Designing a nanobody against a DUF1657 protein

The surface covered by the nanobody was helical, with a hydrophobic patch flanked by polar and acidic side chains. It belonged to a DUF1657 domain-containing protein from Jeotgalibacillus sp. S-D1. All structures and binding outcomes here were computed, and none was measured.

Target sequence: MYISGLTIEVNTMKAADIRACLVNLKKVENSLADLSLKTTNIKEKKVYHDSMLTVSEVINDIKDRLIRIEETPVPSKSN

Starting nanobody: QVQLQESGGGLVQPGGSLRLSCAASGSTDNIIRVGWYRQDPGKGRELVALIAVNGIIRYAGSVKGRFTISRDNAKNTVYLEMSSLKPEDTAVYYCNAKVRVGPGSFEDFWGQGTQVTVSS

Predicted complex (target, then binder):
Amino acid sequence: MYISGLTIEVNTMKAADIRACLVNLKKVENSLADLSLKTTNIKEKKVYHDSMLTVSEVINDIKDRLIRIEETPVPSKSN
Amino acid sequence: QVQLQESGGGLVQPGGSLRLSCAASGSTDNIIRVGWYRQDPGKGRELVALIAVNGIIRYAGSVKGRFTISRDNAKNTVYLEMSSLKPEDTAVYYCNAKVRVGPGSFEDFWGQGTQVTVSS
């Protein structure tokens, strides 16, 4: 078993970078939501809405990975 | 809210095939992915397959090559084609939809489940 203090510090640094990425993705998601609401052309509105949902799925995926990092202090070698 | 109705379960012999359907209704515009999960009594639900709004598909290793997930957006329906069924595939199969409910916020909706039994 590795020193848990060092493992927590490494996970915290990686988690902070991931959280910063999530903040930016949420801003993009919100901008696409605004464009969708403001656009009157039905085809354009669908493009912005679908793009917003694609960003939402990416956010969900990254949140899931963040949970795994914080729950698994011992690194795995497999990719 | 989102309501999910599963259908297509039943009793089948080993090596047989089934097609499960998950029809979504209600406020479906914000679904980001739909997945099939299965559950043995007393255990947690295990992911079988999912399809995301961007078209990405994922399978559990135990069903890869035997099961196929697909989506019909016009019908708001997701299908699971199951082939080469094994007794180990016996379970209650649940449809799940993950829905965006706000910025970076998601909620899971579940169907009532459909029984799949693979037995000689």

Residues are numbered sequentially along each chain, without an antibody numbering scheme. At the start, the binder's CDR1 reached target H49 and lay across L53, S56, E57 and N60. CDR2 met target L53, E57 and D61, while CDR3 stretched from target E29 over M52 to I59 and K63. Each step mutated the running best, initially this starting design.

Step 1 combined D29G, R58Y and G104V, and predicted affinity declined steeply. Binder D29 in CDR1 had made a backbone hydrogen bond to target H49, R58 in CDR2 a salt bridge to target D61, and G104 in CDR3 backbone hydrogen bonds to target E29 and K63. The variant had no reliable pose, so no single cause could be identified.

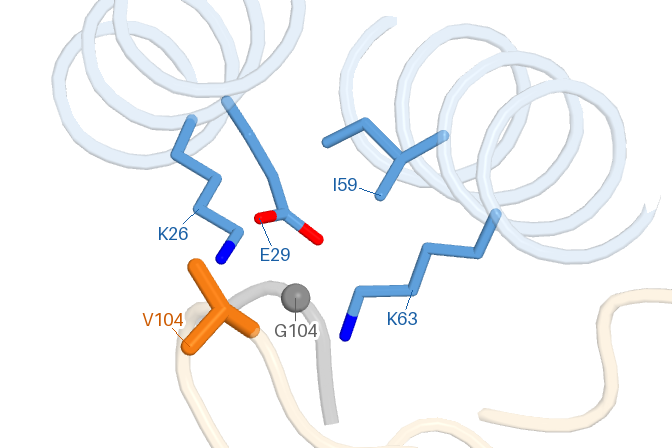
G104V laid onto the earlier pose near target K26, E29, I59 and K63, with the old side chain gray, the new one orange and target residues blue. Each close-up shows one of several predicted models, with close polar atoms joined by dashes; the text follows the consensus of the predictions, so the two can differ.

Step 2 brought D29N, G102I and G104P, and the predicted binding outlook was strongly negative. Again no dependable pose emerged. Binder G102 in CDR3 had only grazed target E29, but glycines allow backbone angles that other residues resist, and proline lacks an amide hydrogen. Replacing both glycines may have disrupted the loop.

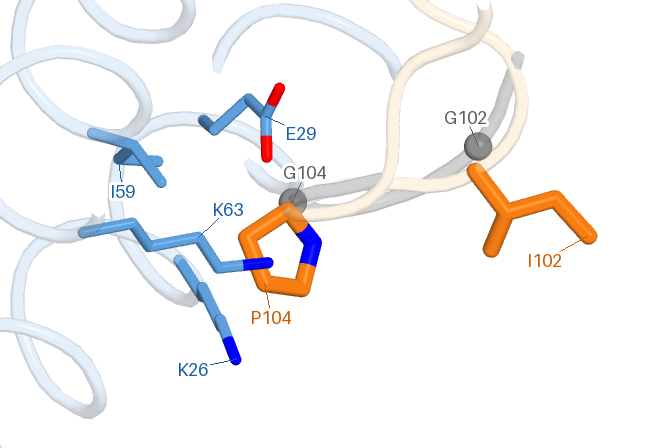
G104P and G102I laid onto the earlier pose near target K26, E29, I59 and K63.

Following F106Y in step 3, the target was predicted to be bound better than by the running best. This CDR3 ring still rested on target S56, I59 and N60, and the tyrosine added a hydrogen bond to target E29. Its hydroxyl apparently supplied a polar anchor at no cost in packing. Binder R33 and N54 also gained packing against target E57 and T54, respectively. F106Y was carried forward.

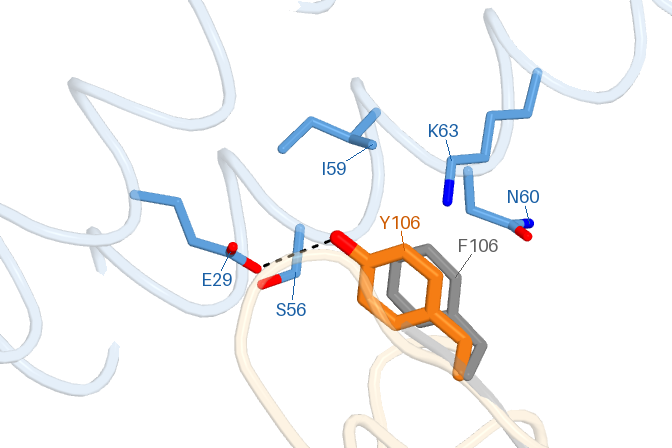
F106Y among target E29, S56, I59, N60 and K63.

Introduced in step 4, D29H gave a predicted affinity that was about conserved. Histidine made the same backbone hydrogen bond to target H49 as aspartate, suggesting that the negative charge was dispensable. The running best kept D29.

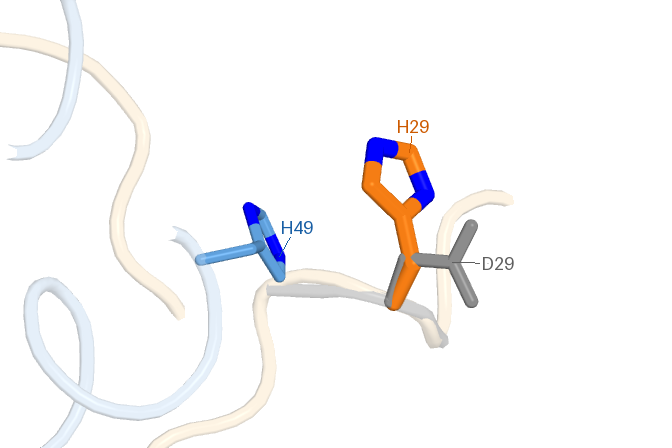
D29H beside target H49.

R100I and Y106R, placed in the running best in step 5, shifted modelled binding very unfavorably. Binder R100 in CDR3 had lain along target E29, M52 and L53, forming a salt bridge with E29. In the variant's different pose, isoleucine touched target A33, L37 and M52. Arginine at binder position 106 hydrogen bonded to target N30 but sat near the like charge of target K26. Both side chains had given up their links to target E29, which may have let the binder move.

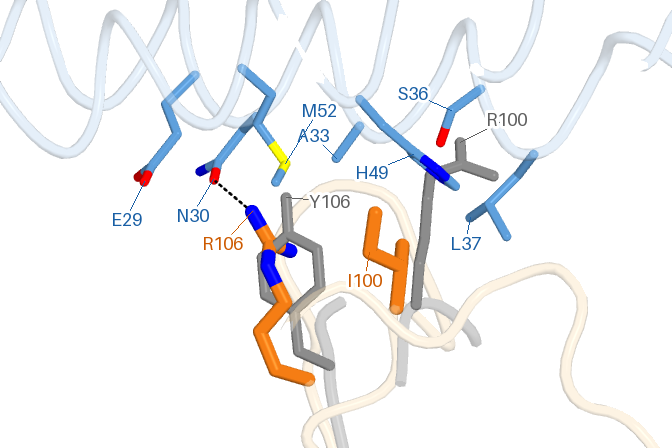
R100I and Y106R, with the old binder laid onto the new pose, near target E29, N30, A33, L37 and M52.

For the R33L and R100Y variant of step 6, predicted affinity fell sharply, and no credible pose was found. Binder R33 in CDR1 had formed salt bridges with target E57, D61 and D64, and R100 another with target E29. Removing both positive charges plausibly weakened the match to this acidic surface, though their effects could not be separated here.

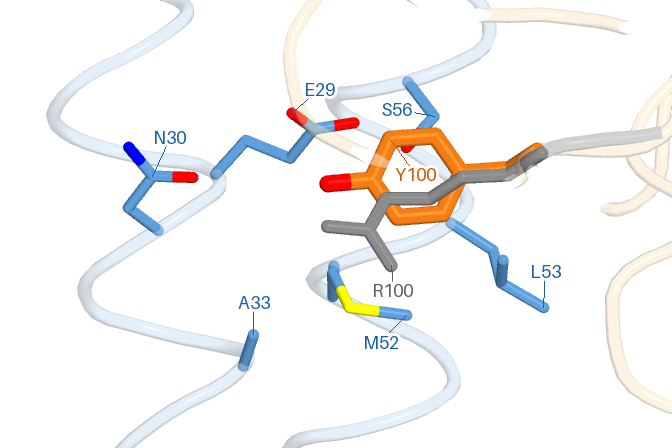
R100Y laid onto the earlier pose near target E29, A33, M52 and L53.

Step 7 made N30Q, V53P and R58V, and the computed outlook for binding was much poorer. Binder N30 had hydrogen bonded to target H49, V53 in CDR2 had leaned on target L53, and R58 by then only brushed target D61. A longer amide or a proline-constrained backbone could have disturbed the fit, but with no trustworthy pose this remained conjecture.

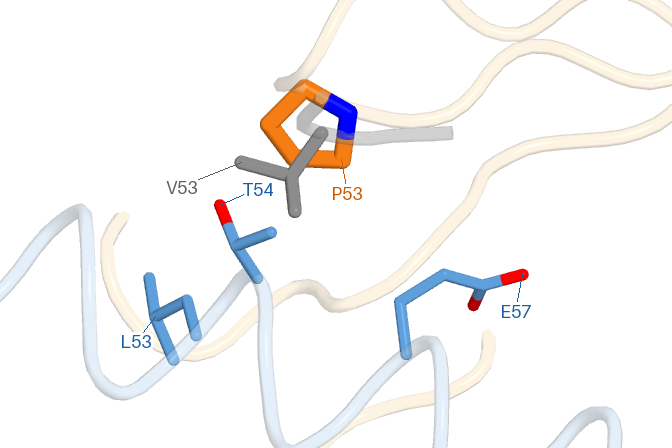
V53P laid onto the earlier pose near target L53, T54 and E57.

Following D29S, I31L and R100G in step 8, the target was expected to be bound worse than by the running best. The pose changed, and none of the new residues held a lasting contact. Binder I31 in CDR1 had only skimmed target L53, so the larger losses were probably the bond from position 29 to target H49 and the arginine's hold on target E29, M52 and L53.

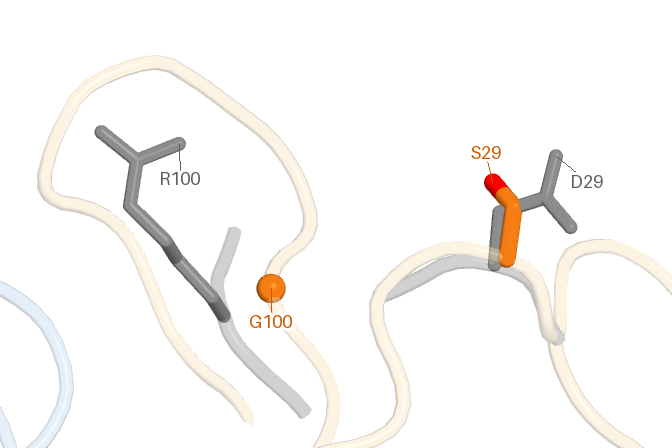
R100G and D29S, with the old binder laid onto the new pose and no target residue close enough to be drawn.

Introduced in step 9, N30H and R100V gave a predicted affinity that was severely compromised. Histidine touched target H49 without the asparagine's hydrogen bond. Valine reached only target L53, apparently too short to span E29 and M52. Elsewhere, binder R33 lost target D61, G104 lost K63 and Y106 lost I59, while binder R58 approached the like charge of target R65.

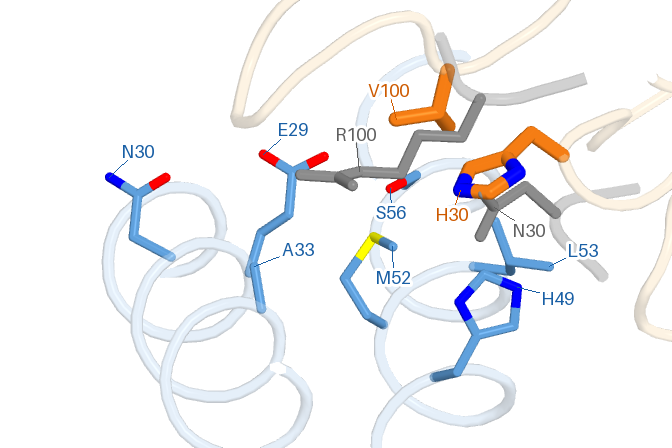
R100V and N30H near target E29, H49, M52 and L53.

V53A and G104F, placed in the running best in step 10, shifted predicted binding unfavorably. Alanine hardly reached target L53. Phenylalanine lay against target K26 and N30, but the glycine's backbone bonds to target E29 and K63 were gone. Binder I32, R33 and Y106 also lost contact with target E57, D61 and S56, respectively. The new packing seemed a poor trade for these losses.

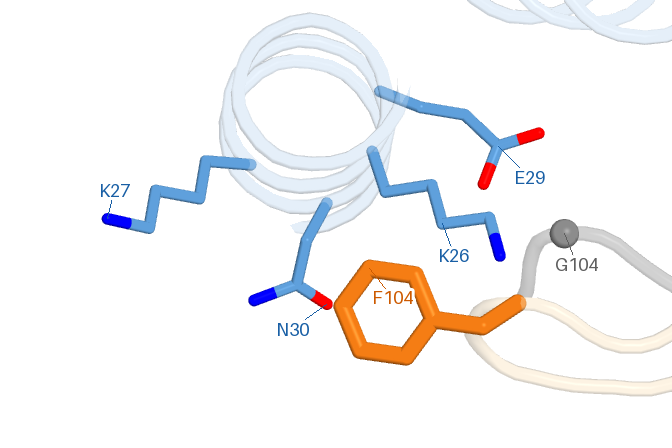
G104F near target K26, K27, E29 and N30.

For the A52L and R100Y variant of step 11, predicted affinity declined. Leucine in CDR2 sat against target E57 as alanine had, adding greasy bulk beside a charge without finding another partner. Tyrosine kept the packing on target E29 and M52 but gave up the salt bridge and target L53. Either mutation could have been responsible.

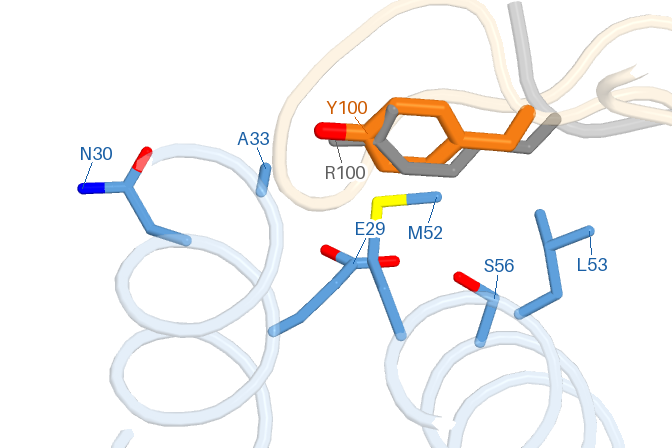
R100Y near target E29, A33, M52 and L53.

Step 12 paired D29Y with R100Y, and the predicted binding outlook was positive. Where aspartate had offered a backbone bond, binder Y29 both hydrogen bonded to target H49 and packed against it, an arrangement suited to a polar aromatic ring. Y100 again lay on target E29 and M52. Binder R33 lost its bridge to target D61, and G104 its bond to target K63. The contrast with step 11 suggested that Y29 helped, L52 hurt, or both, but neither tyrosine was tested alone. Both were carried forward.

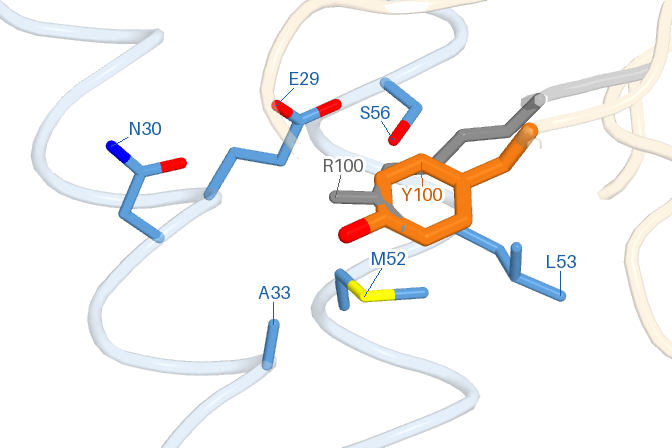
R100Y beside target E29, A33, M52 and L53.

Following Y106I in step 13, the target was predicted to be bound worse than by the running best. Isoleucine touched target S56 and N60 but lost I59 and the hydrogen bond to target E29. Although binder Y29 gained a backbone bond to target H49, I32 slipped off target S56 and N60, and R33 lost target D64. The tyrosine's reach and hydroxyl thus seemed to steady the wider interface.

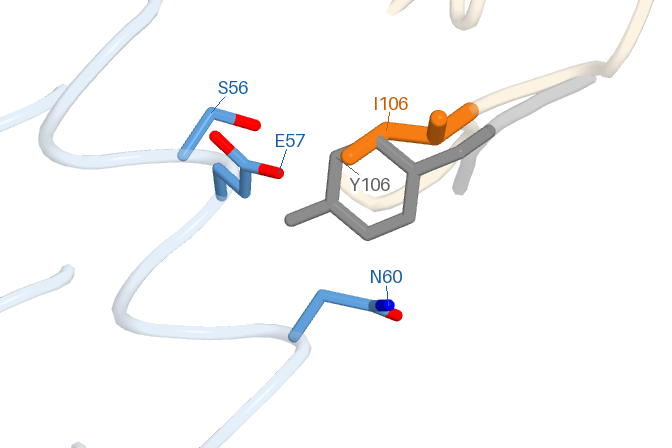
Y106I, with the old binder laid onto the new pose, near target S56, E57 and N60.

Introduced in step 14, Y29S, V53F and Y106F gave a much lower predicted affinity. Serine held target H49 only through a backbone bond, and F106 kept its packing but lacked the bond to target E29. Binder F53 covered target D50 as well as L53, and its bulk may have displaced CDR1, since binder I32 lost target L53, and both I32 and R33 lost packing on target E57.

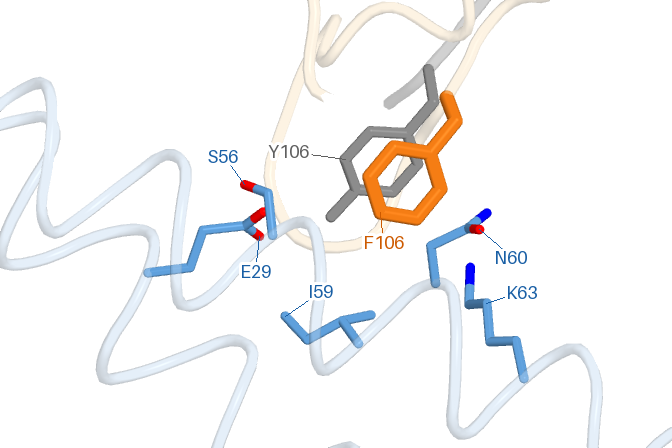
Y106F among target E29, S56, I59, N60 and K63.

I32V, V53T and S105T, placed in the running best in step 15, shifted modelled binding favorably. Valine in CDR1 kept target S56 and E57 but released L53 and N60. Binder T53 only grazed target L53, and R33 no longer packed on target E57. Neither serine nor threonine at CDR3 position 105 made a lasting contact. The contacts did not explain the gain, and all three mutations were carried forward.

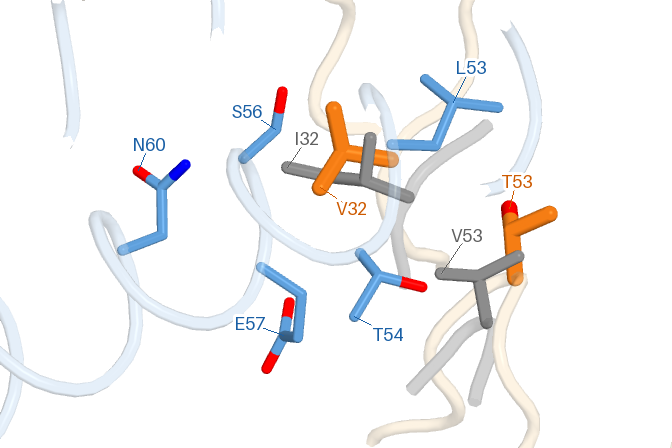
I32V and V53T near target L53, T54, S56, E57 and N60.

For the R33I variant of step 16, predicted affinity dropped steeply, leaving no reliable pose. Arginine had formed salt bridges with target E57 and D64, which a short, uncharged isoleucine could not do. This lone mutation implied that the positive side chain was an anchor, and that its loss could have accounted for step 6.

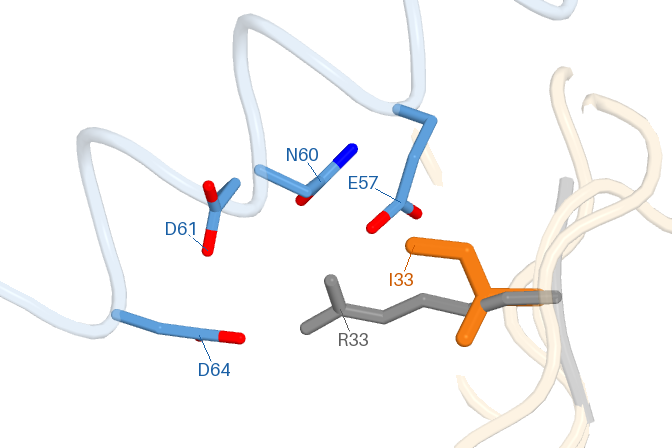
R33I laid onto the earlier pose near target E57, N60, D61 and D64.

The best design overall came from step 15 and carried D29Y, I32V, V53T, R100Y, S105T and F106Y. It was predicted to bind far better than the start, with a confidently modelled interface.

Final nanobody: QVQLQESGGGLVQPGGSLRLSCAASGSTYNIVRVGWYRQDPGKGRELVALIATNGIIRYAGSVKGRFTISRDNAKNTVYLEMSSLKPEDTAVYYCNAKVYVGPGTYEDFWGQGTQVTVSS

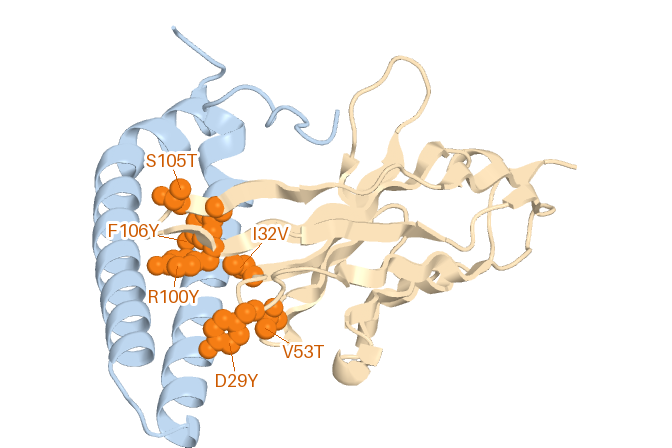
The whole final complex, with the target pale blue, the binder pale orange and side chains that differ from the start as orange spheres.

The predictions favored, most clearly, arginine at binder position 33 facing target E57 and D64, and tyrosine at 106 lying on target S56, I59 and N60 while bonding to E29. With less certainty, because they arrived together, they favored tyrosines at binder position 29 against target H49 and at 100 over target E29 and M52. The best design also kept binder N30 bonded to target H49, G104 to E29 and R58 to D61 and D64, with K98 against target N60 and modest side chains at binder positions 32, 52 and 53.

The predictions argued against aliphatic replacements at binder positions 33 and 106. On weaker evidence from combined mutations, they also discouraged replacing binder N30 or G104, putting glycine or aliphatic residues at 100, and adding bulk at 52 or 53.